Q: The target is a bacterial DUF5062 domain-containing protein: MKKHKNEAALLKLALEIGLGYSLKRGFAPLGDKVPEKEKVECVYRLLVQDKLIGPLPSDKEDGPNMKHRLVMWISGKLPKEHPLLQ

The starting minibinder is: SSAEEEARRAWRALRELAEAFERYLEAKRRRGELSEEEEEEAEEEYEDDFIKLDAKIIFALEMGDEERLREVAEEARELAEEYARAQ

Predicted structure:
Amino acid sequence: MKKHKNEAALLKLALEIGLGYSLKRGFAPLGDKVPEKEKVECVYRLLVQDKLIGPLPSDKEDGPNMKHRLVMWISGKLPKEHPLLQ
Amino acid sequence: SSAEEEARRAWRALRELAEAFERYLEAKRRRGELSEEEEEEAEEEYEDDFIKLDAKIIFALEMGDEERLREVAEEARELAEEYARAQ
């Protein structure tokens, strides 16, 4: 699998896990039509709030860097031989 | 831990699923049986299934739920067998 395809899949996995975590924390589910950018920000901020990831510097707190932080976060939960990490 | 062992087995099943899907696509391409649009649709459907199984493994591992991890591994193997039969 190509690395850029893997990063998109890793982001989808991160959002699946993060939104599931949000539900377990008692937050309302996001609607199906909520843009990806909003889902990314919601998960990012919750994970930072709960100290599961470190915050980005304020001058780098944008969509692409949030996505990358989530990809790195989920990558750390996977075994090194996972297909998405090849 | 025992849950960690079951998670490794489930991720191994997921790797086998990934390999089965690649063989399925290669066989269809060789025989010219999928248009470009049909291949994209197959990849999207596969990716959705793969991501959902992956998420189930992570959630079950965090709960220490060994039985659930075994169930997910079986789901992955069954889907891999479906691709093998459709190859």
């Amino acid at each position: 699998m190509k690395k850029h395809k893997n990063e998109a899949a890793l982001l989808k996995l991160a959002l699946e896990i993060g939104l599931g975590y949000s539900l377990k924390r008692g937050f309302a589910p996001l609607g199906d039509k909520v843009p990806e950018k909003e889902k990314v920000e919601c998960v990012y901020r919750l994970l930072v709030q709960d100290k599961l990831i470190g915050p980005l510097p304020s001058d780098k707190e944008d969509g692409p860097n949030m996505k990358h932080r989530l990809v790195m976060w989920i990558s750390g939960k996977l075994p090194k031989e996972h297909p998405l990490l090849q | 831990s025992s849950a960690e062992e079951e998670a490794r087995r489930a991720w191994r099943a997921l790797r086998e699923l990934a390999e089965a899907f690649e063989r399925y696509l290669e066989a269809k391409r060789r025989r010219g049986e999928l248009s470009e649009e049909e291949e994209e649709e197959a990849e999207e459907e596969y990716e959705d299934d793969f991501i959902k199984l992956d998420a189930k493994i992570i959630f079950a591992l965090e709960m220490g739920d060994e039985e659930r991890l075994r169930e997910v591994a079986e789901e992955a193997r069954e889907l891999a067998e479906e691709y093998a039969r459709a190859q």

A: All complexes described here are computer models, so every binding outcome is a prediction rather than a measurement.

Q: Round 1 makes the binder replacements Glu22→Gln + Glu62→Val. Glu22, in helix 1, has no steady partner, while Glu62, in helix 2, forms a salt bridge with target Lys77. What happens?

A: The design is predicted to bind far worse, and no reliable complex emerges. Valine cannot pair with lysine, which may matter, but both replacements remove a negative charge and their effects cannot be separated. The starting design remains the template.

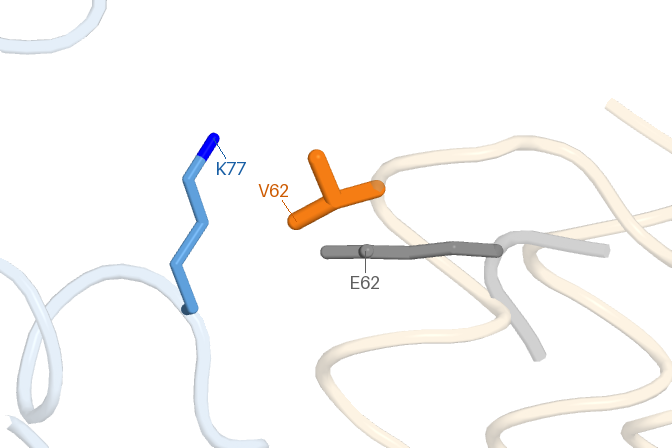
Glu62→Val beside target Lys77, with the old side chain gray, the new one orange and target residues blue. The close-ups each come from a single predicted structure, whose polar contacts are dashed; a bond that most other predictions lack is treated as absent in the text.

Q: Round 2 tries Arg15→Val + Glu66→Lys. Arg15 rests against Pro83 in the target's C-terminal loop, and Glu66, in helix 3, makes no lasting contact.

A: This pair is computed to be favorable and enters the template. Val15 keeps the Pro83 contact, Lys66 stays off the target, and binder Ile51 gains packing against target Lys12. A compact nonpolar side chain may suit the proline ring, though either replacement could be responsible.

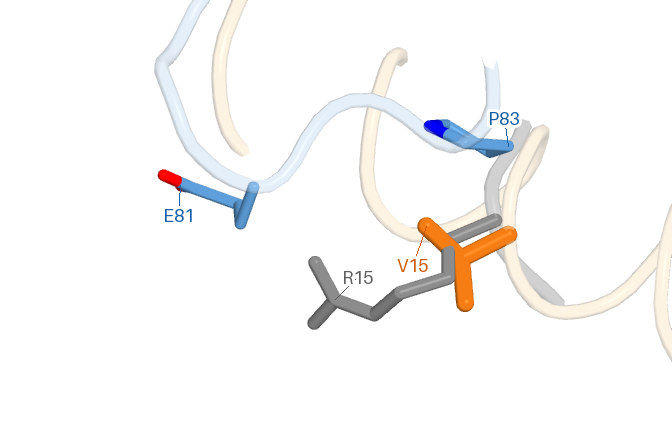
Arg15→Val with target Glu81 and Pro83.

Q: Round 3 is Trp11→Tyr + Glu40→Asp + Phe50→Leu. In the target loop, Trp11 covers Leu78, Pro79 and His82, while Phe50 meets His82, Pro83 and Leu84. Glu40 has no regular partner.

A: The combination is computed to be strongly unfavorable and is dropped. Tyr11 loses Leu78, Leu50 holds only Leu84, and Asp40 stays unpaired. Binder Glu62 also switches from target Lys77 to Lys24. Shrinking two aromatic side chains together may leave the loop poorly supported.

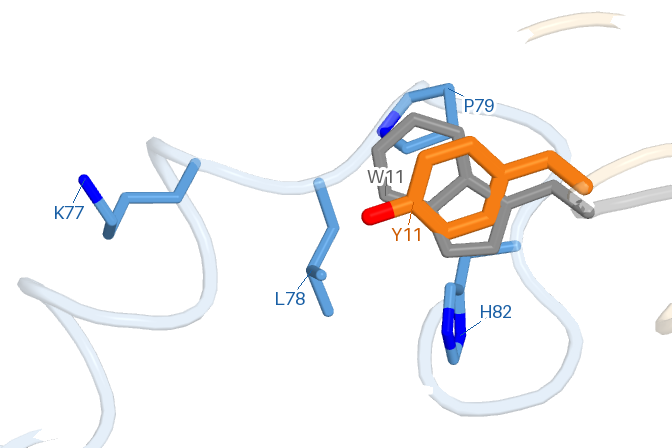
Trp11→Tyr with target Lys77, Leu78, Pro79 and His82.

Q: Round 4 takes just Trp11→Tyr + Phe50→Leu, at those same two loop contacts. How does it fare?

A: It too is predicted to bind far worse, so the template stands. The same loop contacts disappear, and binder Ala55 leaves target Glu16 and Ile17. Asp40 is therefore not needed for the decline, though neither remaining replacement is tested alone.

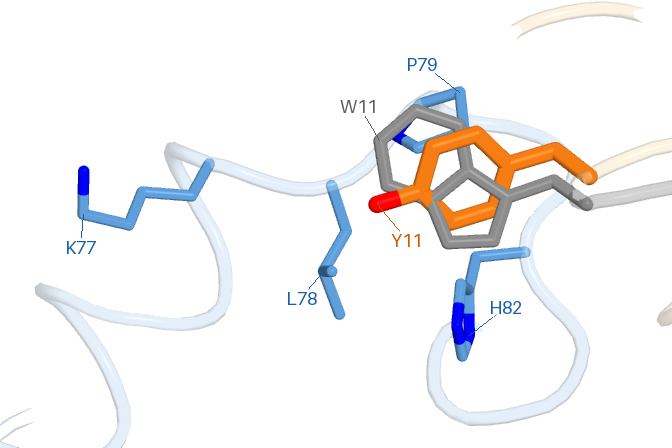
Trp11→Tyr shown against target Lys77, Leu78, Pro79 and His82.

Q: Round 5 brings Met63→Asp + Val72→Thr + Ala84→Arg. Met63 lies in helix 2 and the others in helix 3, none in steady contact with the target.

A: The design is predicted to bind better and becomes the template. Asp63 grazes target Lys24, and binder Phe59 gains packing against that lysine. Thr72 and Arg84 remain away from the interface. A negative charge near Lys24 plausibly helps, but the credit belongs to the trio.

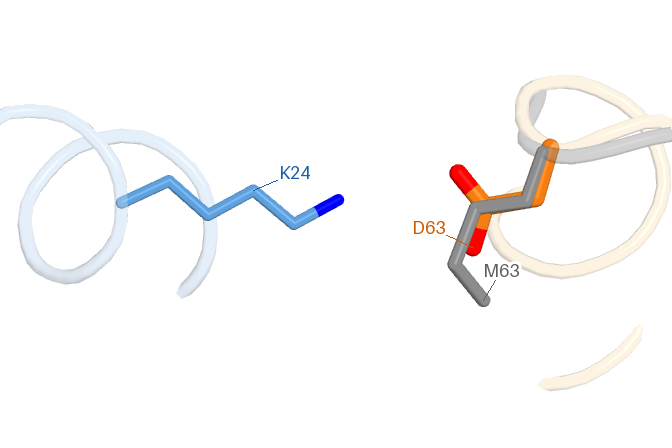
Met63→Asp beside target Lys24.

Q: What about Glu47→Asn + Lys52→Arg in round 6? Both sit in helix 2, where Glu47 forms a salt bridge with target Lys12 and Lys52 brushes target Glu16.

A: These are computed to be highly unfavorable and are not kept. Neither new side chain finds a steady partner, and binder Trp11 loses target Leu78. One possible cause is that Asn47 gives up the salt bridge without supplying any packing in return.

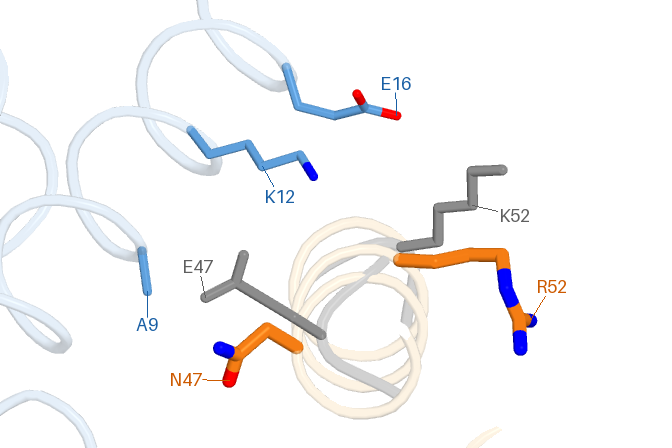
Glu47→Asn + Lys52→Arg with target Ala9, Lys12 and Glu16.

Q: Round 7 combines Trp11→Glu + Ile51→Ala + Phe59→Ile. Trp11 lies on target Leu78 and Pro79. Along the target helix, Ile51 contacts Ala9, Lys12 and Leu13, and Phe59 contacts Ile17, Gly20 and Lys24.

A: Predicted binding is far worse, with no dependable placement of the binder, and the template is unchanged. Three hydrophobic contacts are reduced at once, and a charge replaces the ring facing leucine and proline. Together, these probably remove too much nonpolar surface.

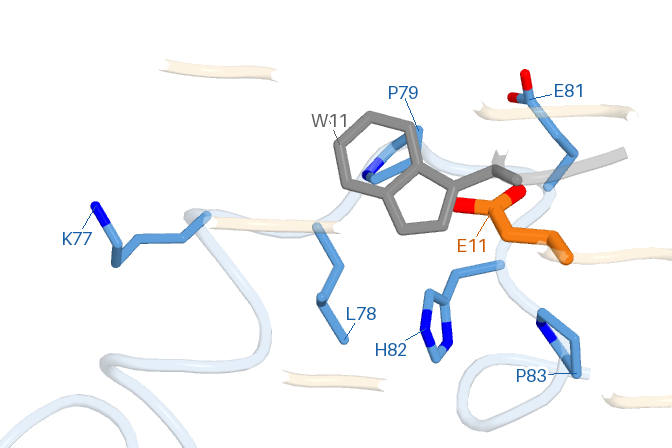
Trp11→Glu with target Lys77, Leu78, Pro79, Glu81, His82 and Pro83.

Q: Round 8 tests Glu47→Asp + Asp54→Glu. Glu47 pairs with target Lys12, while Asp54 sits against target Leu13 and His82 and hydrogen-bonds to the histidine.

A: The swap is computed to be very unfavorable, again without a trustworthy complex, and is discarded. Charge is preserved, so length is the likely issue. Asp47 may fall short of the lysine, or Glu54 may crowd the space between the target's helix and loop.

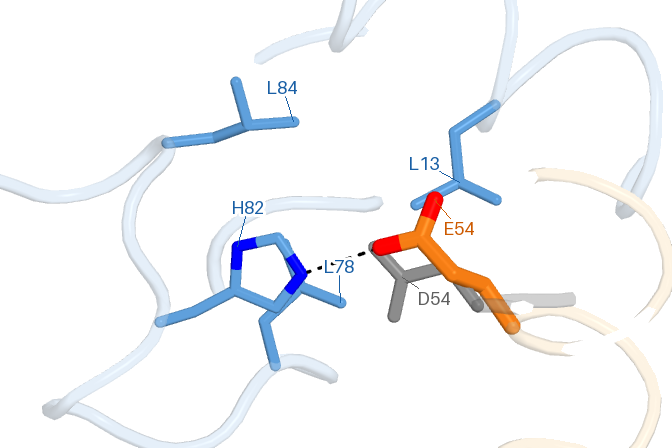
Asp54→Glu with target Leu13, Leu78, His82 and Leu84.

Q: Round 9 is Glu47→Leu + Phe50→Leu. Glu47 has its bridge to target Lys12, and Phe50 contacts target His82, Pro83 and Leu84.

A: This design is predicted to bind better and takes over as the template. Leu47 lightly touches target Lys5, Ala9 and Leu84, and Leu50 retains only Leu84. The contacts alone do not explain the gain, although the leucines, a helical turn apart, may form a useful nonpolar patch. The Glu47 bridge is dispensable here, and Leu50's effect appears to depend on the surrounding residues.

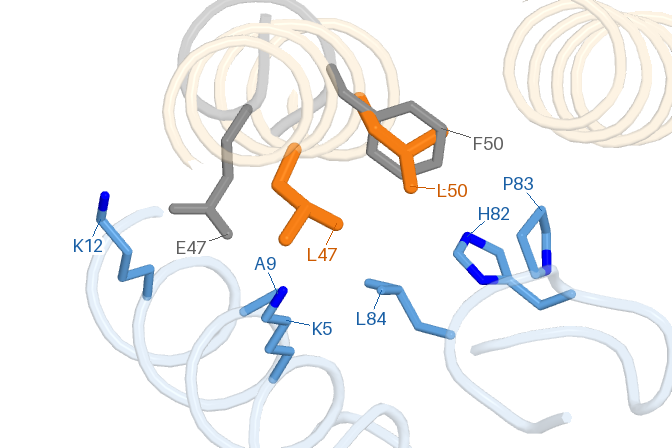
Glu47→Leu + Phe50→Leu with target Lys5, Ala9, Lys12, His82, Pro83 and Leu84.

Q: In round 10, the replacements are Glu40→Ala + Phe59→Leu. Glu40 skims target Lys5, and Phe59 lies over target Ile17 and Gly20.

A: Predicted binding is about the same, so the template stays. Ala40 makes no steady contact, and Leu59 keeps Ile17 but not Gly20. This suggests that position 59 can do without a ring while it still covers Ile17.

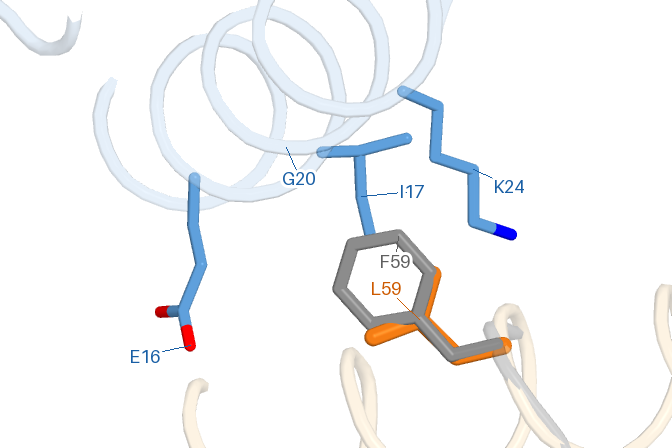
Phe59→Leu with target Glu16, Ile17, Gly20 and Lys24.

Q: Round 11 pairs Trp11→Tyr + Ile51→Val. Trp11 touches target Leu78 and Pro79, and Ile51 touches target Ala9, Lys12 and Leu13.

A: The computed effect is roughly neutral, and neither is adopted. Val51 keeps all three partners, while Tyr11 keeps both and adds target His82. Binder Leu47 settles against target Lys5 and Ala9, but Glu62 loses its bridge to target Lys77. Tyr11 and Leu50 coexist here, so their poor showing in round 4 seems to depend on context.

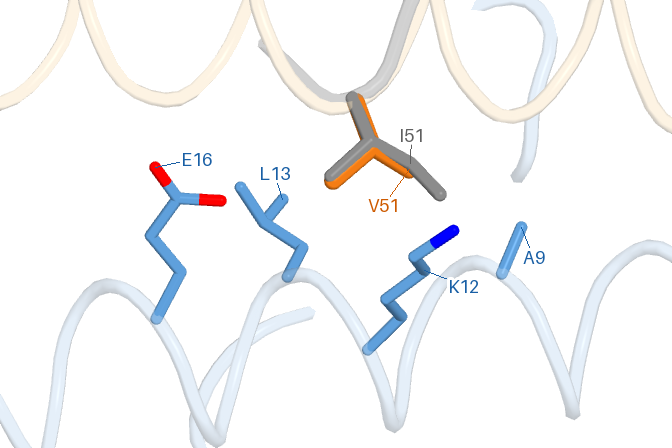
Ile51→Val with target Ala9, Lys12, Leu13 and Glu16.

Q: Round 12 offers Leu14→Ala + Ile51→Leu. Leu14, in helix 1, only grazes target His82 and Pro83, and Ile51 has the same three partners.

A: There is little predicted change, and the template holds. Ala14 leaves the interface, while Leu51 keeps target Ala9 and Lys12. Binder Leu51 and Ile58 both lack contact with target Leu13 now, but Leu50 gains target His82 and Ile58 gains target Lys77, which may compensate.

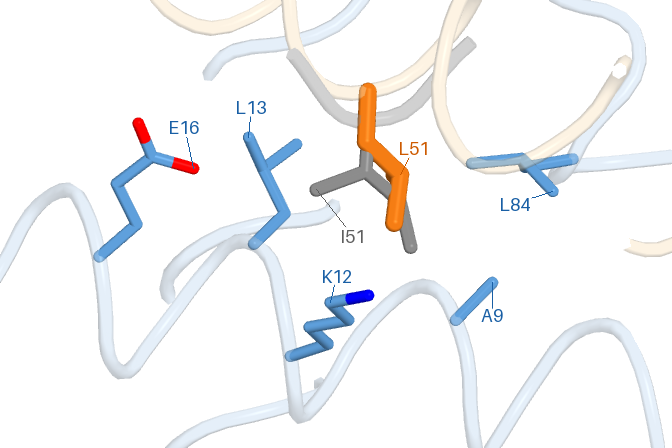
Ile51→Leu with target Ala9, Lys12, Leu13, Glu16 and Leu84.

Q: Round 13 uses Val15→Arg + Ile51→Ser + Ala55→Gly. Val15 lightly meets target Glu81 and Pro83, Ile51 sits on target Ala9, Lys12 and Leu13, and Ala55 rests on target Glu16.

A: The result is predicted to bind much worse and is set aside. Arg15 makes the same faint contacts as valine, while Ser51 and Gly55 merely brush the target helix. Serine offers little nonpolar surface and glycine tends to destabilize helices, so the middle of the interface probably loosens.

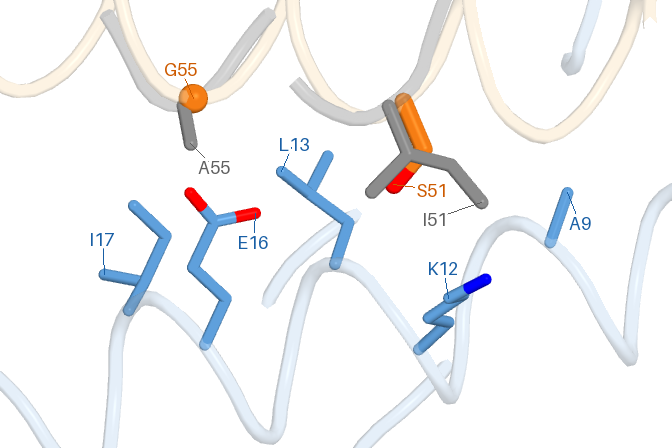
Ile51→Ser + Ala55→Gly with target Ala9, Lys12, Leu13, Glu16 and Ile17.

Q: Round 14 makes Glu43→Asp + Leu50→Lys. Glu43, in helix 2, forms a salt bridge with target Lys5, and Leu50 leans on target Leu84.

A: Together they are computed to be strongly unfavorable, leaving the template as it is. Asp43 loses the bridge, and Lys50 hardly reaches target His82 and Leu84. Binder Ala18 also loses target Pro83. The shorter acid and the charge beside a hydrophobic patch could each contribute.

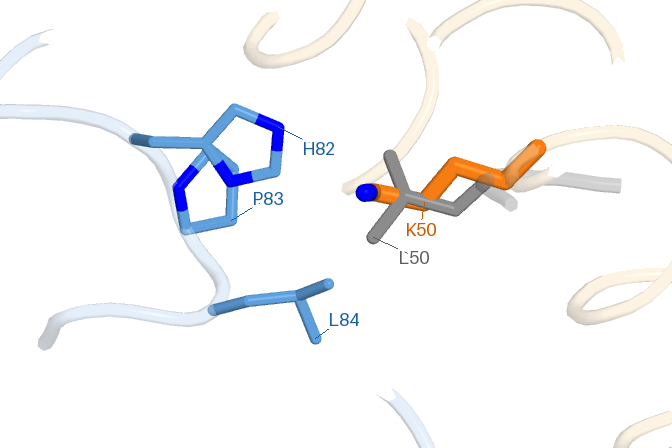
Leu50→Lys with target His82, Pro83 and Leu84.

Q: Round 15 is Ile51→Val + Asp54→Ser. Ile51 contacts target Ala9, Lys12 and Leu13, while Asp54 contacts target Leu13 and His82, with a hydrogen bond to the latter.

A: The pair is computed to be favorable and joins the template. Val51 keeps its partners, and Ser54 preserves the Leu13 contact and the hydrogen bond. Binder Trp11 gains target His82, and Leu50 gains His82 and Pro83, although Ile58 loses target Leu13. Smaller side chains may let the loop nestle closer, and serine avoids burying a charge beside leucine.

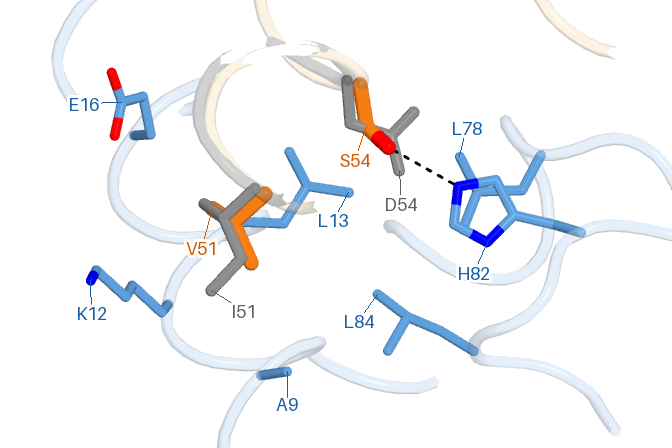
Ile51→Val + Asp54→Ser with target Ala9, Lys12, Leu13, Glu16, Leu78, His82 and Leu84.

Q: Round 16 tries Leu50→Phe + Ser54→Asp. Leu50 covers target His82, Pro83 and Leu84, and Ser54 touches target Leu13 and hydrogen-bonds to His82.

A: Restoring these starting residues is predicted to make binding far worse, so the template keeps Leu50 and Ser54. Asp54 retains the hydrogen bond, but Phe50 misses Pro83, binder Trp11 loses target Leu78, and Val51 loses target Ala9. The bulkier pair may disturb the fit on both loop and helix.

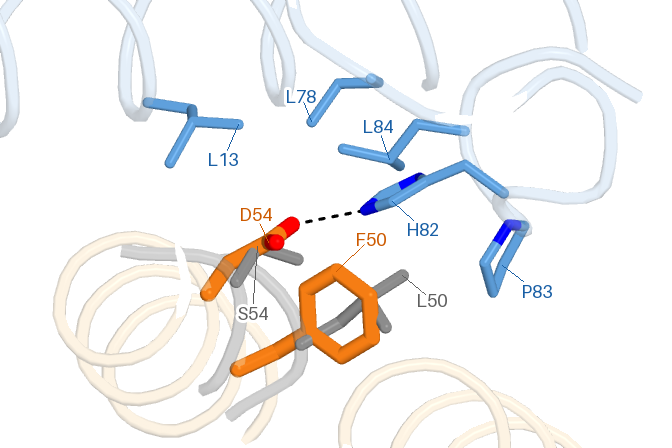
Leu50→Phe + Ser54→Asp with target Leu13, Leu78, His82, Pro83 and Leu84.

Q: Round 17 tests Leu50→Ile + Ile58→Val. Leu50 has its three loop partners, and Ile58, further along helix 2, contacts target Ile17.

A: Predicted binding barely moves, and the template is retained. Ile50 holds only target Leu84, Val58 keeps Ile17, and binder Leu14 picks up target His82. Both positions seem to tolerate modest changes in aliphatic shape.

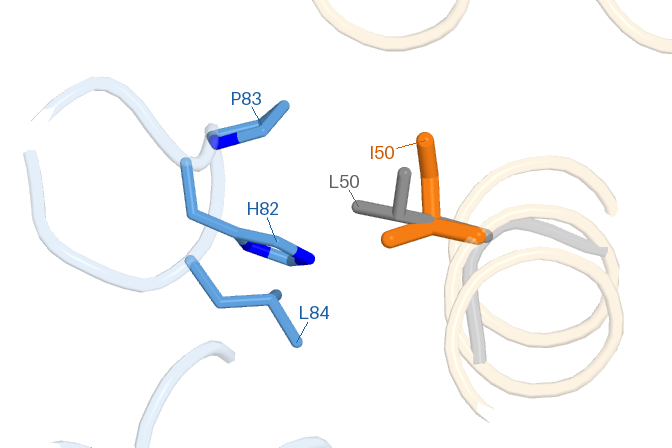
Leu50→Ile with target His82, Pro83 and Leu84.

Q: Which design comes out best overall?

A: The round 15 template, which is predicted to bind far better than the start, with a confidently modeled interface. It carries Arg15→Val + Glu47→Leu + Phe50→Leu + Ile51→Val + Asp54→Ser + Met63→Asp + Glu66→Lys + Val72→Thr + Ala84→Arg.

Its sequence is: SSAEEEARRAWRALVELAEAFERYLEAKRRRGELSEEEEEEAEEEYLDDLVKLSAKIIFALEDGDKERLRETAEEARELAEEYRRAQ

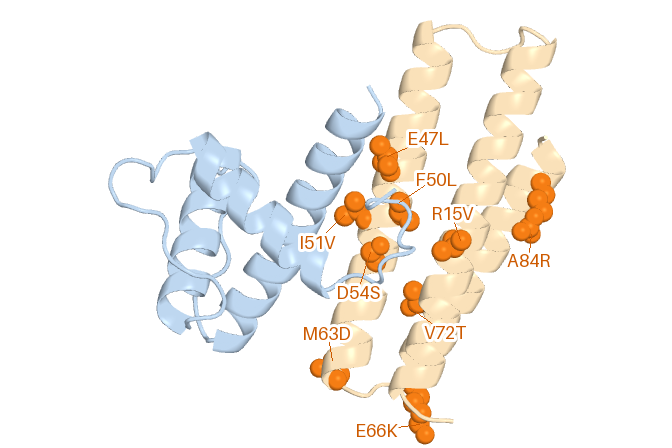
The whole final complex, with the target pale blue, the binder pale orange and side chains that differ from the start as orange spheres.

Q: What does this target want from a binder?

A: The predictions favor a nonpolar center with acidic edges. Against the target loop from Leu78 to Leu84, they favor an aromatic at binder position 11, leucine or isoleucine at 50, and small nonpolar residues at 15 and 18. Along the target helix, they favor valine, isoleucine or leucine at 51, alanine at 55, and hydrophobic side chains at 58 and 59 over target Ile17. Between helix and loop, a small serine at 54 hydrogen-bonds to target His82, and leucine at 47 accompanies Leu50.

Around the edges, the best model pairs binder Glu22 with target Lys2, Glu40 and Glu43 with Lys5, Asp48 with Lys12, Glu62 with Lys24 and Lys77, and Asp63 with Lys24.

Since replacements came in groups, the cautions are tentative. The predictions disfavor charge at 11 or 50, very small residues at 51, glycine at 55, extra bulk at 50 and 54 together, shortening Glu43, and removing the acids at 22 and 62 together.